Biochemist: The chemical problem is to cover a greasy patch of helices and loops while accommodating the charged side chains around its rim. Our target is restriction endonuclease subunit S from Heyndrickxia sporothermodurans.

Target sequence: MSNKLWPKKKISWLFDVIGSGTTPSASNEMYYNSPDMAWLNTGDLTDSYIEKTSKYVSQQALDEISALTVFPKDSLVMAMYGATIGKLGITKYETTTNQACCVLSKPREVITKFIFYWLMGHRAEIINLSQGGGQPNISQGIIRDIRIAVPPVELQNKIVTFIDKNFEETNQLSQFHNCSF

Starting minibinder, 74 residues: MDRDRDRRRRIFEFLKPDDKEFFEKLEEAIQKARKDGEIKSIEDMLKKIFDKVEEFEEKYKERRRDDRFRRRRR

Structural biologist: Every structure and outcome here is computed, with nothing measured at the bench. Mutated residues are the binder's, and the partners they touch are the target's. Each trial builds on the current lead, initially the starting design.

Biochemist: Trial 1 changes Leu15 to Ile, Phe23 to Tyr and Glu57 to Asp. Leu15 touches Lys158; Phe23 lies against Leu155, Lys158, Ile159 and Phe162; Glu57 pairs with Lys4 and hydrogen-bonds to the Leu5 and Trp6 backbone. Is binding tighter?

Structural biologist: No, it is predicted to weaken. The binder shifts, Ile15 loses contact and Asp57 keeps only Trp6. Tyr23 hydrogen-bonds to backbone but sheds hydrophobic contacts, probably a poor exchange.

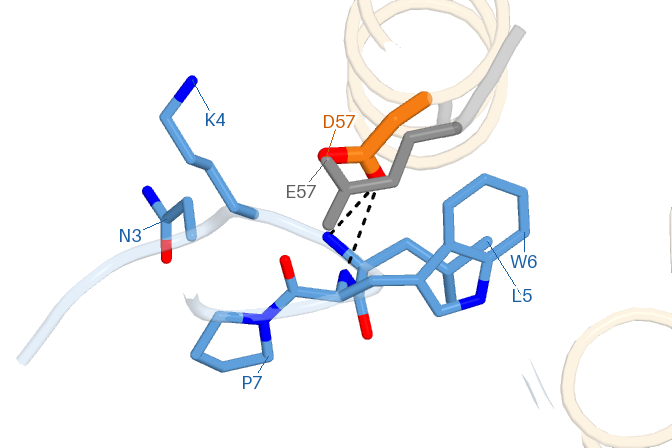
Glu57 to Asp beside Lys4, Leu5 and Trp6, with the old side chain gray, the new orange and target residues blue. The close-ups each come from a single predicted structure, whose polar contacts are dashed; the discussion ignores those that don't recur across predictions.

Biochemist: Trial 2 combines Glu57 to Asp with Ile11 to Phe and Glu58 to Leu, both lacking steady partners. Should they enter affinity maturation?

Structural biologist: They are optional; predicted binding is unaffected. Phe11 reaches Thr161 and Phe162, and Leu58 grazes Asn3 and Lys4. Asp57 keeps the backbone hydrogen bonds without the salt bridge, which therefore looks dispensable.

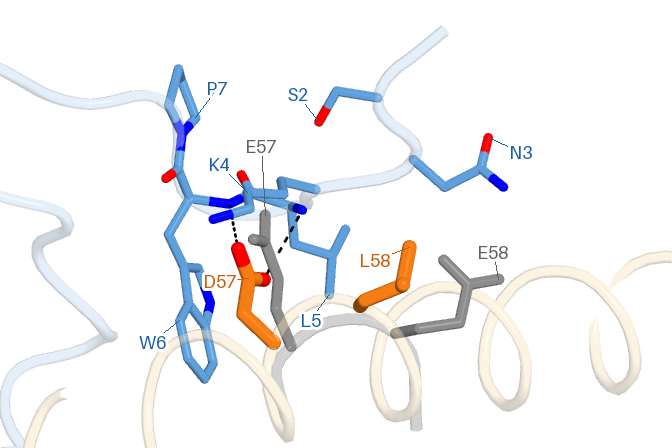
Glu57 to Asp and Glu58 to Leu near Asn3, Lys4, Leu5 and Trp6.

Biochemist: Trial 3 takes Phe23 to Ala and Lys47 to Asn. Lys47 touches Gly121 and His122 and pairs with Glu125. Would you anticipate weaker binding?

Structural biologist: Yes, weaker binding is predicted. Ala23 reaches nothing, and Asn47 only hydrogen-bonds to the Gly121 backbone. Leaving the ring's hydrophobic bed uncovered is the likelier cause.

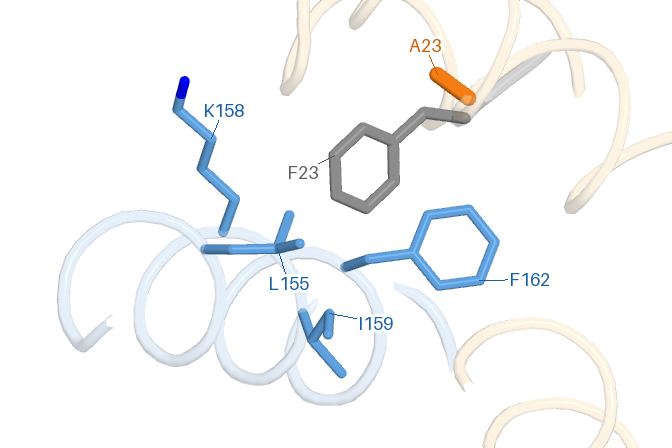
Phe23 to Ala opposite Leu155, Lys158, Ile159 and Phe162.

Biochemist: Trial 4 has Arg8 to Tyr, Ile49 to Met and Phe50 to Met. Arg8 is free, Ile49 touches Phe162 and Ile163, and Phe50 nestles among Phe114, Tyr117, Trp118, His122 and Ile163. Which way does binding move?

Structural biologist: Downward, in the model. The binder shifts, Tyr8 stays free, Met49 adds Asn166 and Met50 loses Ile163. A flexible chain may fill that aromatic pocket less well than a flat ring.

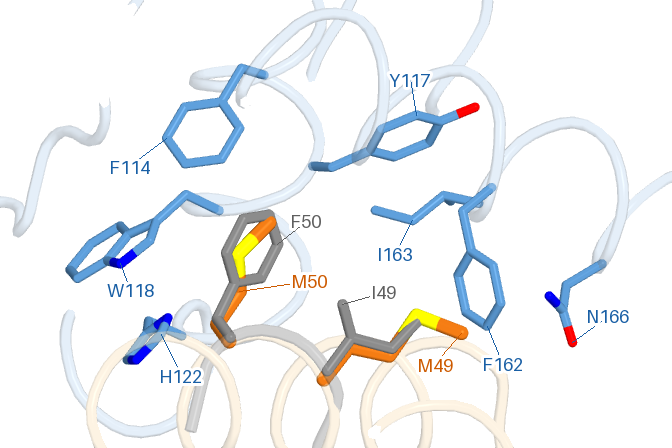
Ile49 to Met and Phe50 to Met among Phe114, Tyr117, Trp118, Phe162 and Ile163.

Biochemist: Trial 5 brings Glu54 to Ala, Glu57 to Asp and Glu58 to Pro. Glu54 rests against Ala149. Does this cost anything?

Structural biologist: No, predicted binding holds. The binder shifts, Ala54 only brushes Ala149, Asp57 disengages and Pro58 meets Leu5. This edge seems forgiving.

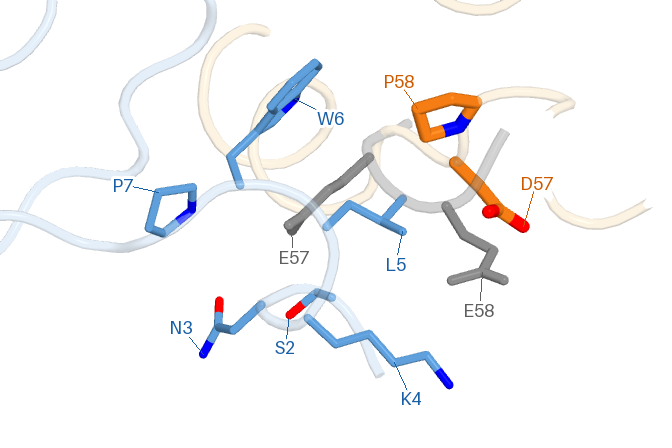
Glu57 to Asp and Glu58 to Pro beside Lys4, Leu5 and Trp6.

Biochemist: Trial 6 changes Arg8 to Met, Phe12 to Trp and Lys61 to Arg. Only Lys61 has a steady partner, Leu5. Does the variant bind more tightly?

Structural biologist: No, predicted binding is essentially unchanged. Arg61 keeps Leu5, Met8 finds Leu5 and Pro7, and Trp12 finds Pro152 and Leu155. The contacts don't explain why nothing is gained.

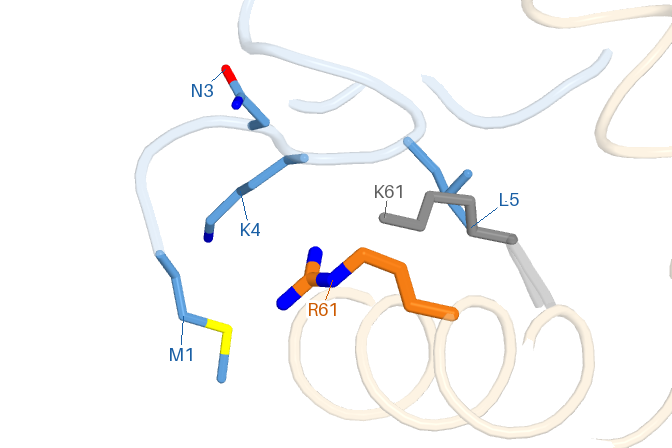
Lys61 to Arg near Asn3, Lys4 and Leu5.

Biochemist: Trial 7 is Arg8 to Glu, Ile42 to Arg and Lys47 to Arg. Ile42 leans on Phe167. Are these worth taking into maturation?

Structural biologist: They are optional, with no change predicted. Glu8 is free, and Arg42 keeps Phe167 while hydrogen-bonding to Asn171. Arg47 bonds to the Gly121 backbone and drops Glu125, so that salt bridge appears inessential.

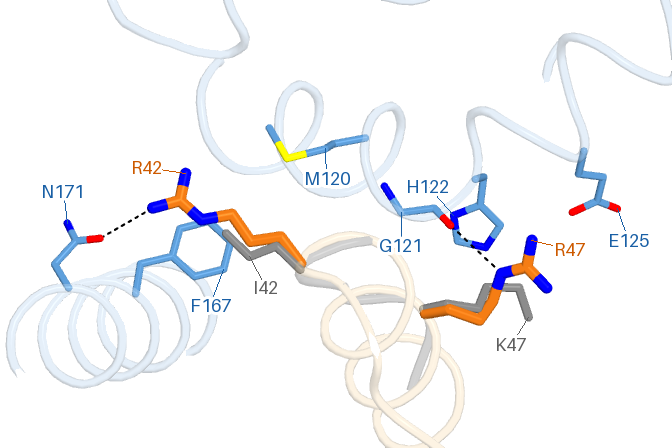
Ile42 to Arg and Lys47 to Arg near Gly121, Glu125, Phe167 and Asn171.

Biochemist: Trial 8 pairs Ile49 to Asp, facing Phe162 and Ile163, with Phe56 to Met, facing Leu155. Do you expect poorer binding?

Structural biologist: Yes, far poorer binding is expected. The model cannot place the binder reliably. Burying a carboxylate against hydrophobic residues is probably costly, though Met56 may contribute.

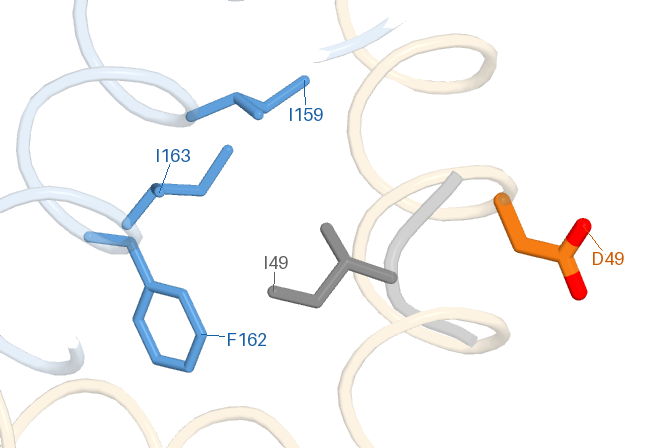
Ile49 to Asp, overlaid on the earlier design's pose, beside Ile159, Phe162 and Ile163.

Biochemist: Trial 9 makes Phe23 to Met, Glu43 to Asp and Leu46 to Phe. Glu43 touches Met120 and pairs with Arg123; Leu46 contacts Tyr117, Met120, Gly121, Ile163 and Phe167. Where does binding go?

Structural biologist: Sharply down, by prediction. Met23 keeps the ring's partners and Asp43 keeps only the salt bridge. Phe46 loses Gly121 and Phe167, suggesting it is too bulky there, though it isn't tested alone.

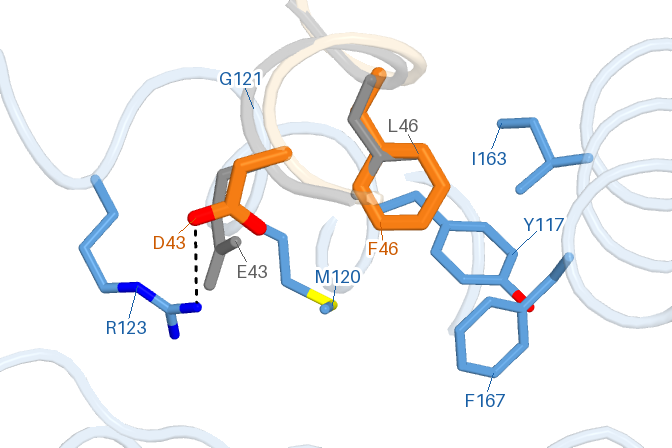
Leu46 to Phe and Glu43 to Asp near Tyr117, Met120, Arg123 and Phe167.

Biochemist: Trial 10 changes Phe14 to Tyr, at a position without partners, and Phe50 to Leu in the aromatic pocket. Is there a price?

Structural biologist: Yes, predicted binding falls. Tyr14 stays free, the binder shifts, and Leu50 retains only Trp118 and His122. Leucine apparently underfills the pocket.

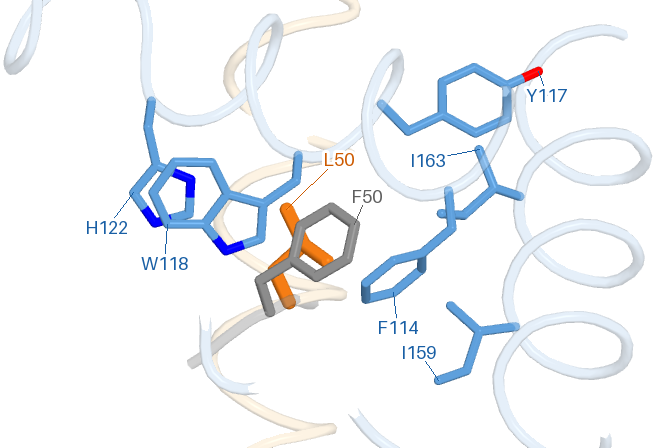
Phe50 to Leu among Phe114, Tyr117, Trp118 and His122.

Biochemist: Trial 11 combines Asp19 to Ile with Ile42 to Lys. Asp19 pairs with Lys158, and Ile42 touches Phe167. Is binding any tighter?

Structural biologist: Yes, it is predicted to be tighter, and this becomes the current lead. Ile19 lies against Lys158 and Lys42 against Phe167. The binder shifts, and its Asp4 and Arg5 form salt bridges with the target's Lys9 and Glu109 respectively. That repositioning may explain the gain, but neither mutation can be credited alone.

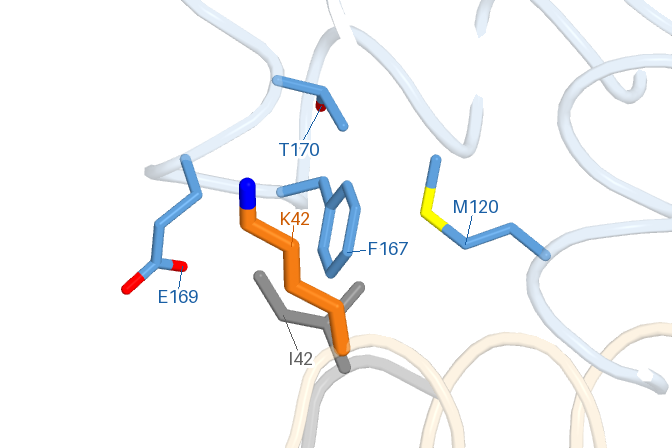
Ile42 to Lys near Met120, Phe167 and Glu169.

Biochemist: Trial 12 has Arg8 to Ala, Glu27 to Tyr and Glu43 to Met. Arg8 now pairs with Glu109 and touches Pro152, Glu27 touches Phe162, and Glu43 still pairs with Arg123. Should they go into maturation?

Structural biologist: They are optional; modelled binding stays level. Ala8 keeps Pro152, Tyr27 keeps Phe162, and Met43 lies along Met120 and Arg123. Shedding like-charge neighbors, the target's Lys9 and Asp47, may offset the lost salt bridges.

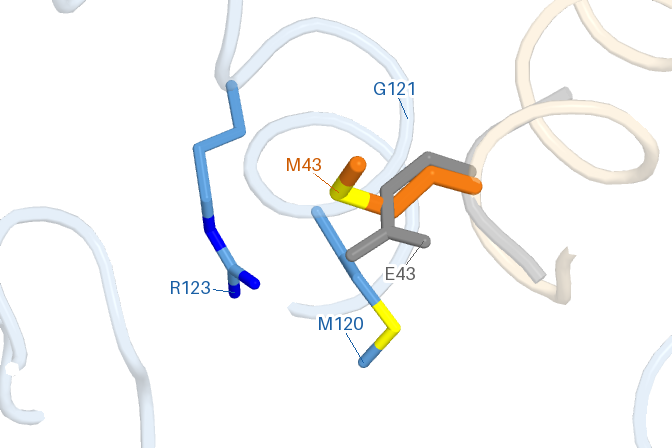
Glu43 to Met beside Met120, Gly121 and Arg123.

Biochemist: Trial 13 takes Arg8 to Leu and Phe12 to Leu. Phe12 now covers Pro152, Glu154, Leu155 and Lys158. Would you anticipate a loss?

Structural biologist: No, comparable binding is predicted. Both leucines touch Pro152, and Leu12 keeps Glu154. This patch seems to tolerate smaller side chains.

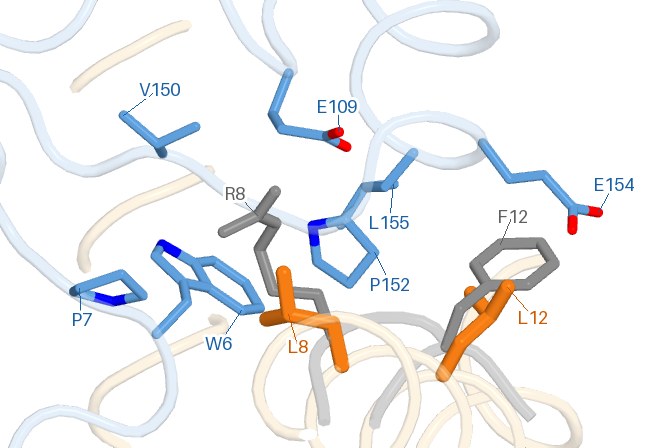
Arg8 to Leu and Phe12 to Leu near Glu109, Pro152, Glu154 and Leu155.

Biochemist: Trial 14 changes Arg5 to Lys, at the Glu109 salt bridge, and Phe50 to Glu in the pocket. In which direction does binding move?

Structural biologist: Steeply downward in the prediction, with no dependable placement of the binder. Lys5 preserves the charge, so an acid in the aromatic pocket is the likelier culprit.

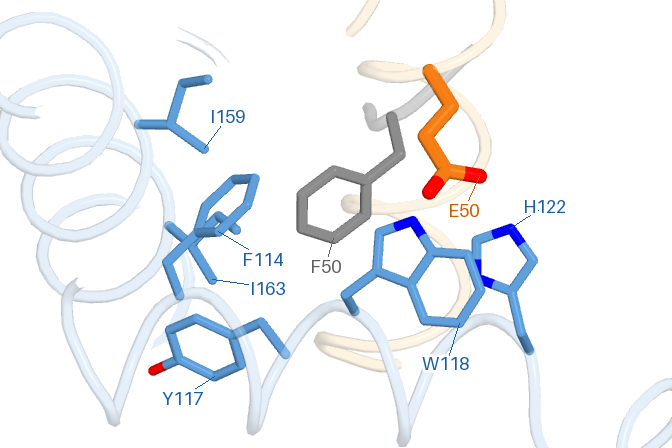
Phe50 to Glu with Phe114, Tyr117, Trp118 and His122.

Biochemist: Trial 15 makes Asp4 to Leu and Ile19 to Lys, whose partners are Lys9 and Lys158 respectively. Does that cost us?

Structural biologist: Yes, predicted binding drops. Both positions disengage, and the binder's Arg5 loses Glu109. Leucine cannot form the salt bridge, and Lys19 may be repelled by Lys158.

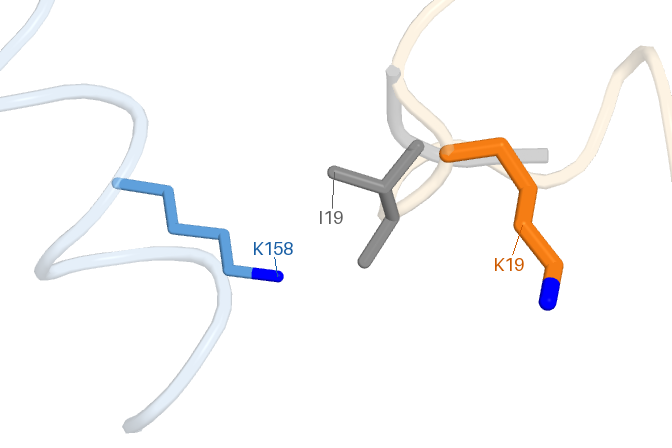
Ile19 to Lys near Lys158.

Biochemist: Trial 16 is Arg8 to Tyr, Arg34 to Tyr and Phe50 to His. Arg8 pairs with Glu109, Arg34 skims Asn166, and Phe50 fills its pocket. Does binding tighten?

Structural biologist: No, it is computed to weaken. Tyr8 meets Trp6 and Pro152, Tyr34 grazes Thr170, and His50 keeps only Trp118 and His122. A smaller, polar ring seems insufficient.

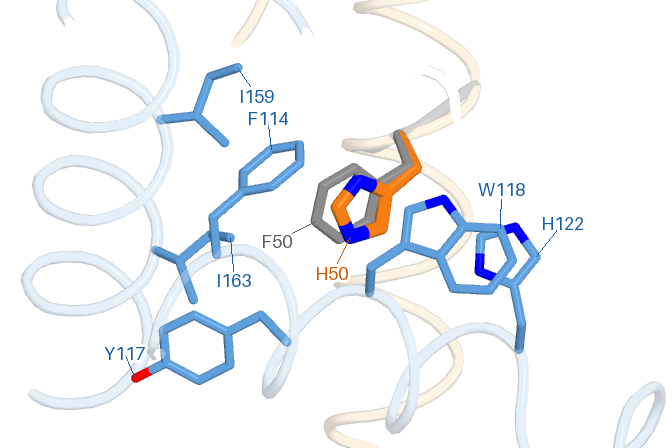
Phe50 to His among Phe114, Tyr117, Trp118 and His122.

Biochemist: Trial 17 combines Leu46 to Ala, Lys47 to Arg and Arg64 to Phe. Leu46 spans Tyr117, Met120, Gly121, Ile163 and Phe167; Lys47 touches His122, and Arg64 touches Leu5. Do these belong in maturation?

Structural biologist: Yes, predicted binding improves, and all three are kept. Ala46 touches only Met120, Arg47 meets Gly121 and Phe64 rests on Leu5. The binder's Arg8 gains Trp6, Pro7 and a Val150 backbone hydrogen bond. Alanine may let the helix settle, and phenylalanine suits a leucine partner, but their contributions aren't separated.

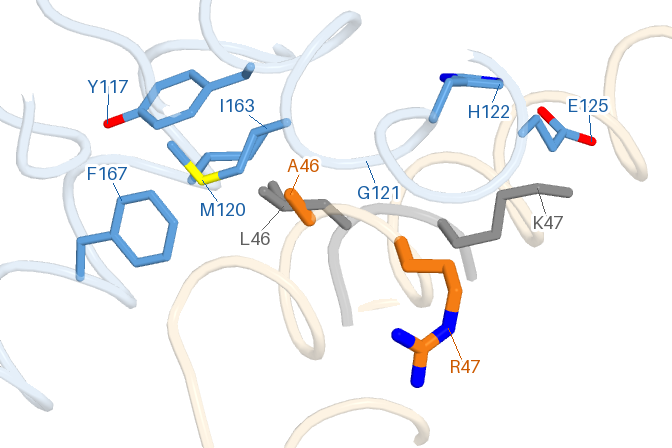
Leu46 to Ala and Lys47 to Arg near Tyr117, Met120, Gly121 and His122.

Biochemist: Which design is best overall?

Structural biologist: That one, carrying Asp19 to Ile, Ile42 to Lys, Leu46 to Ala, Lys47 to Arg and Arg64 to Phe. Its interface is confidently modelled, and it is predicted to bind far better than the start.

Final sequence: MDRDRDRRRRIFEFLKPDIKEFFEKLEEAIQKARKDGEIKSKEDMARKIFDKVEEFEEKYKERFRDDRFRRRRR

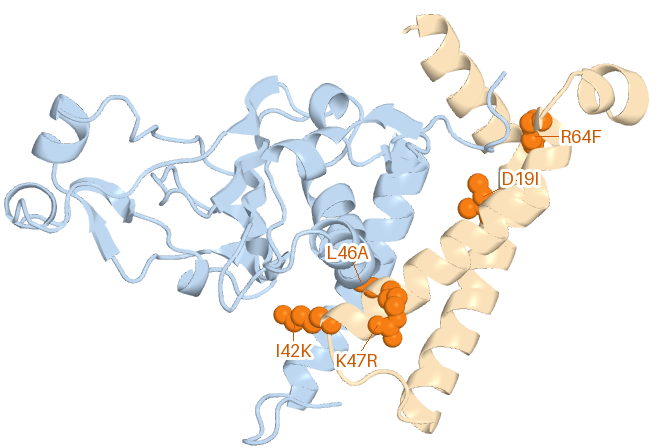
The final complex, target pale blue and binder pale orange, with side chains that differ from the start as orange spheres.

Biochemist: So what does this target want?

Structural biologist: The predictions favor a hydrophobic core: the binder's Phe50 in the pocket of Phe114, Tyr117, Trp118 and His122, its Phe23 across Leu155, Ile159 and Phe162, and its Ile49 against Phe162 and Ile163. Every variant replacing one of these fares worse, though always with other mutations present. They also favor a small side chain at binder position 46, a hydrophobic one at 64 and, tentatively, an acid at 4 facing the target's Lys9. Binder positions 8, 12, 47, 57 and 58 look tolerant. They disfavor acids at 49 or 50, smaller pocket residues at 50, a bulky ring at 46, and probably a positive charge at 19 beside the target's Lys158.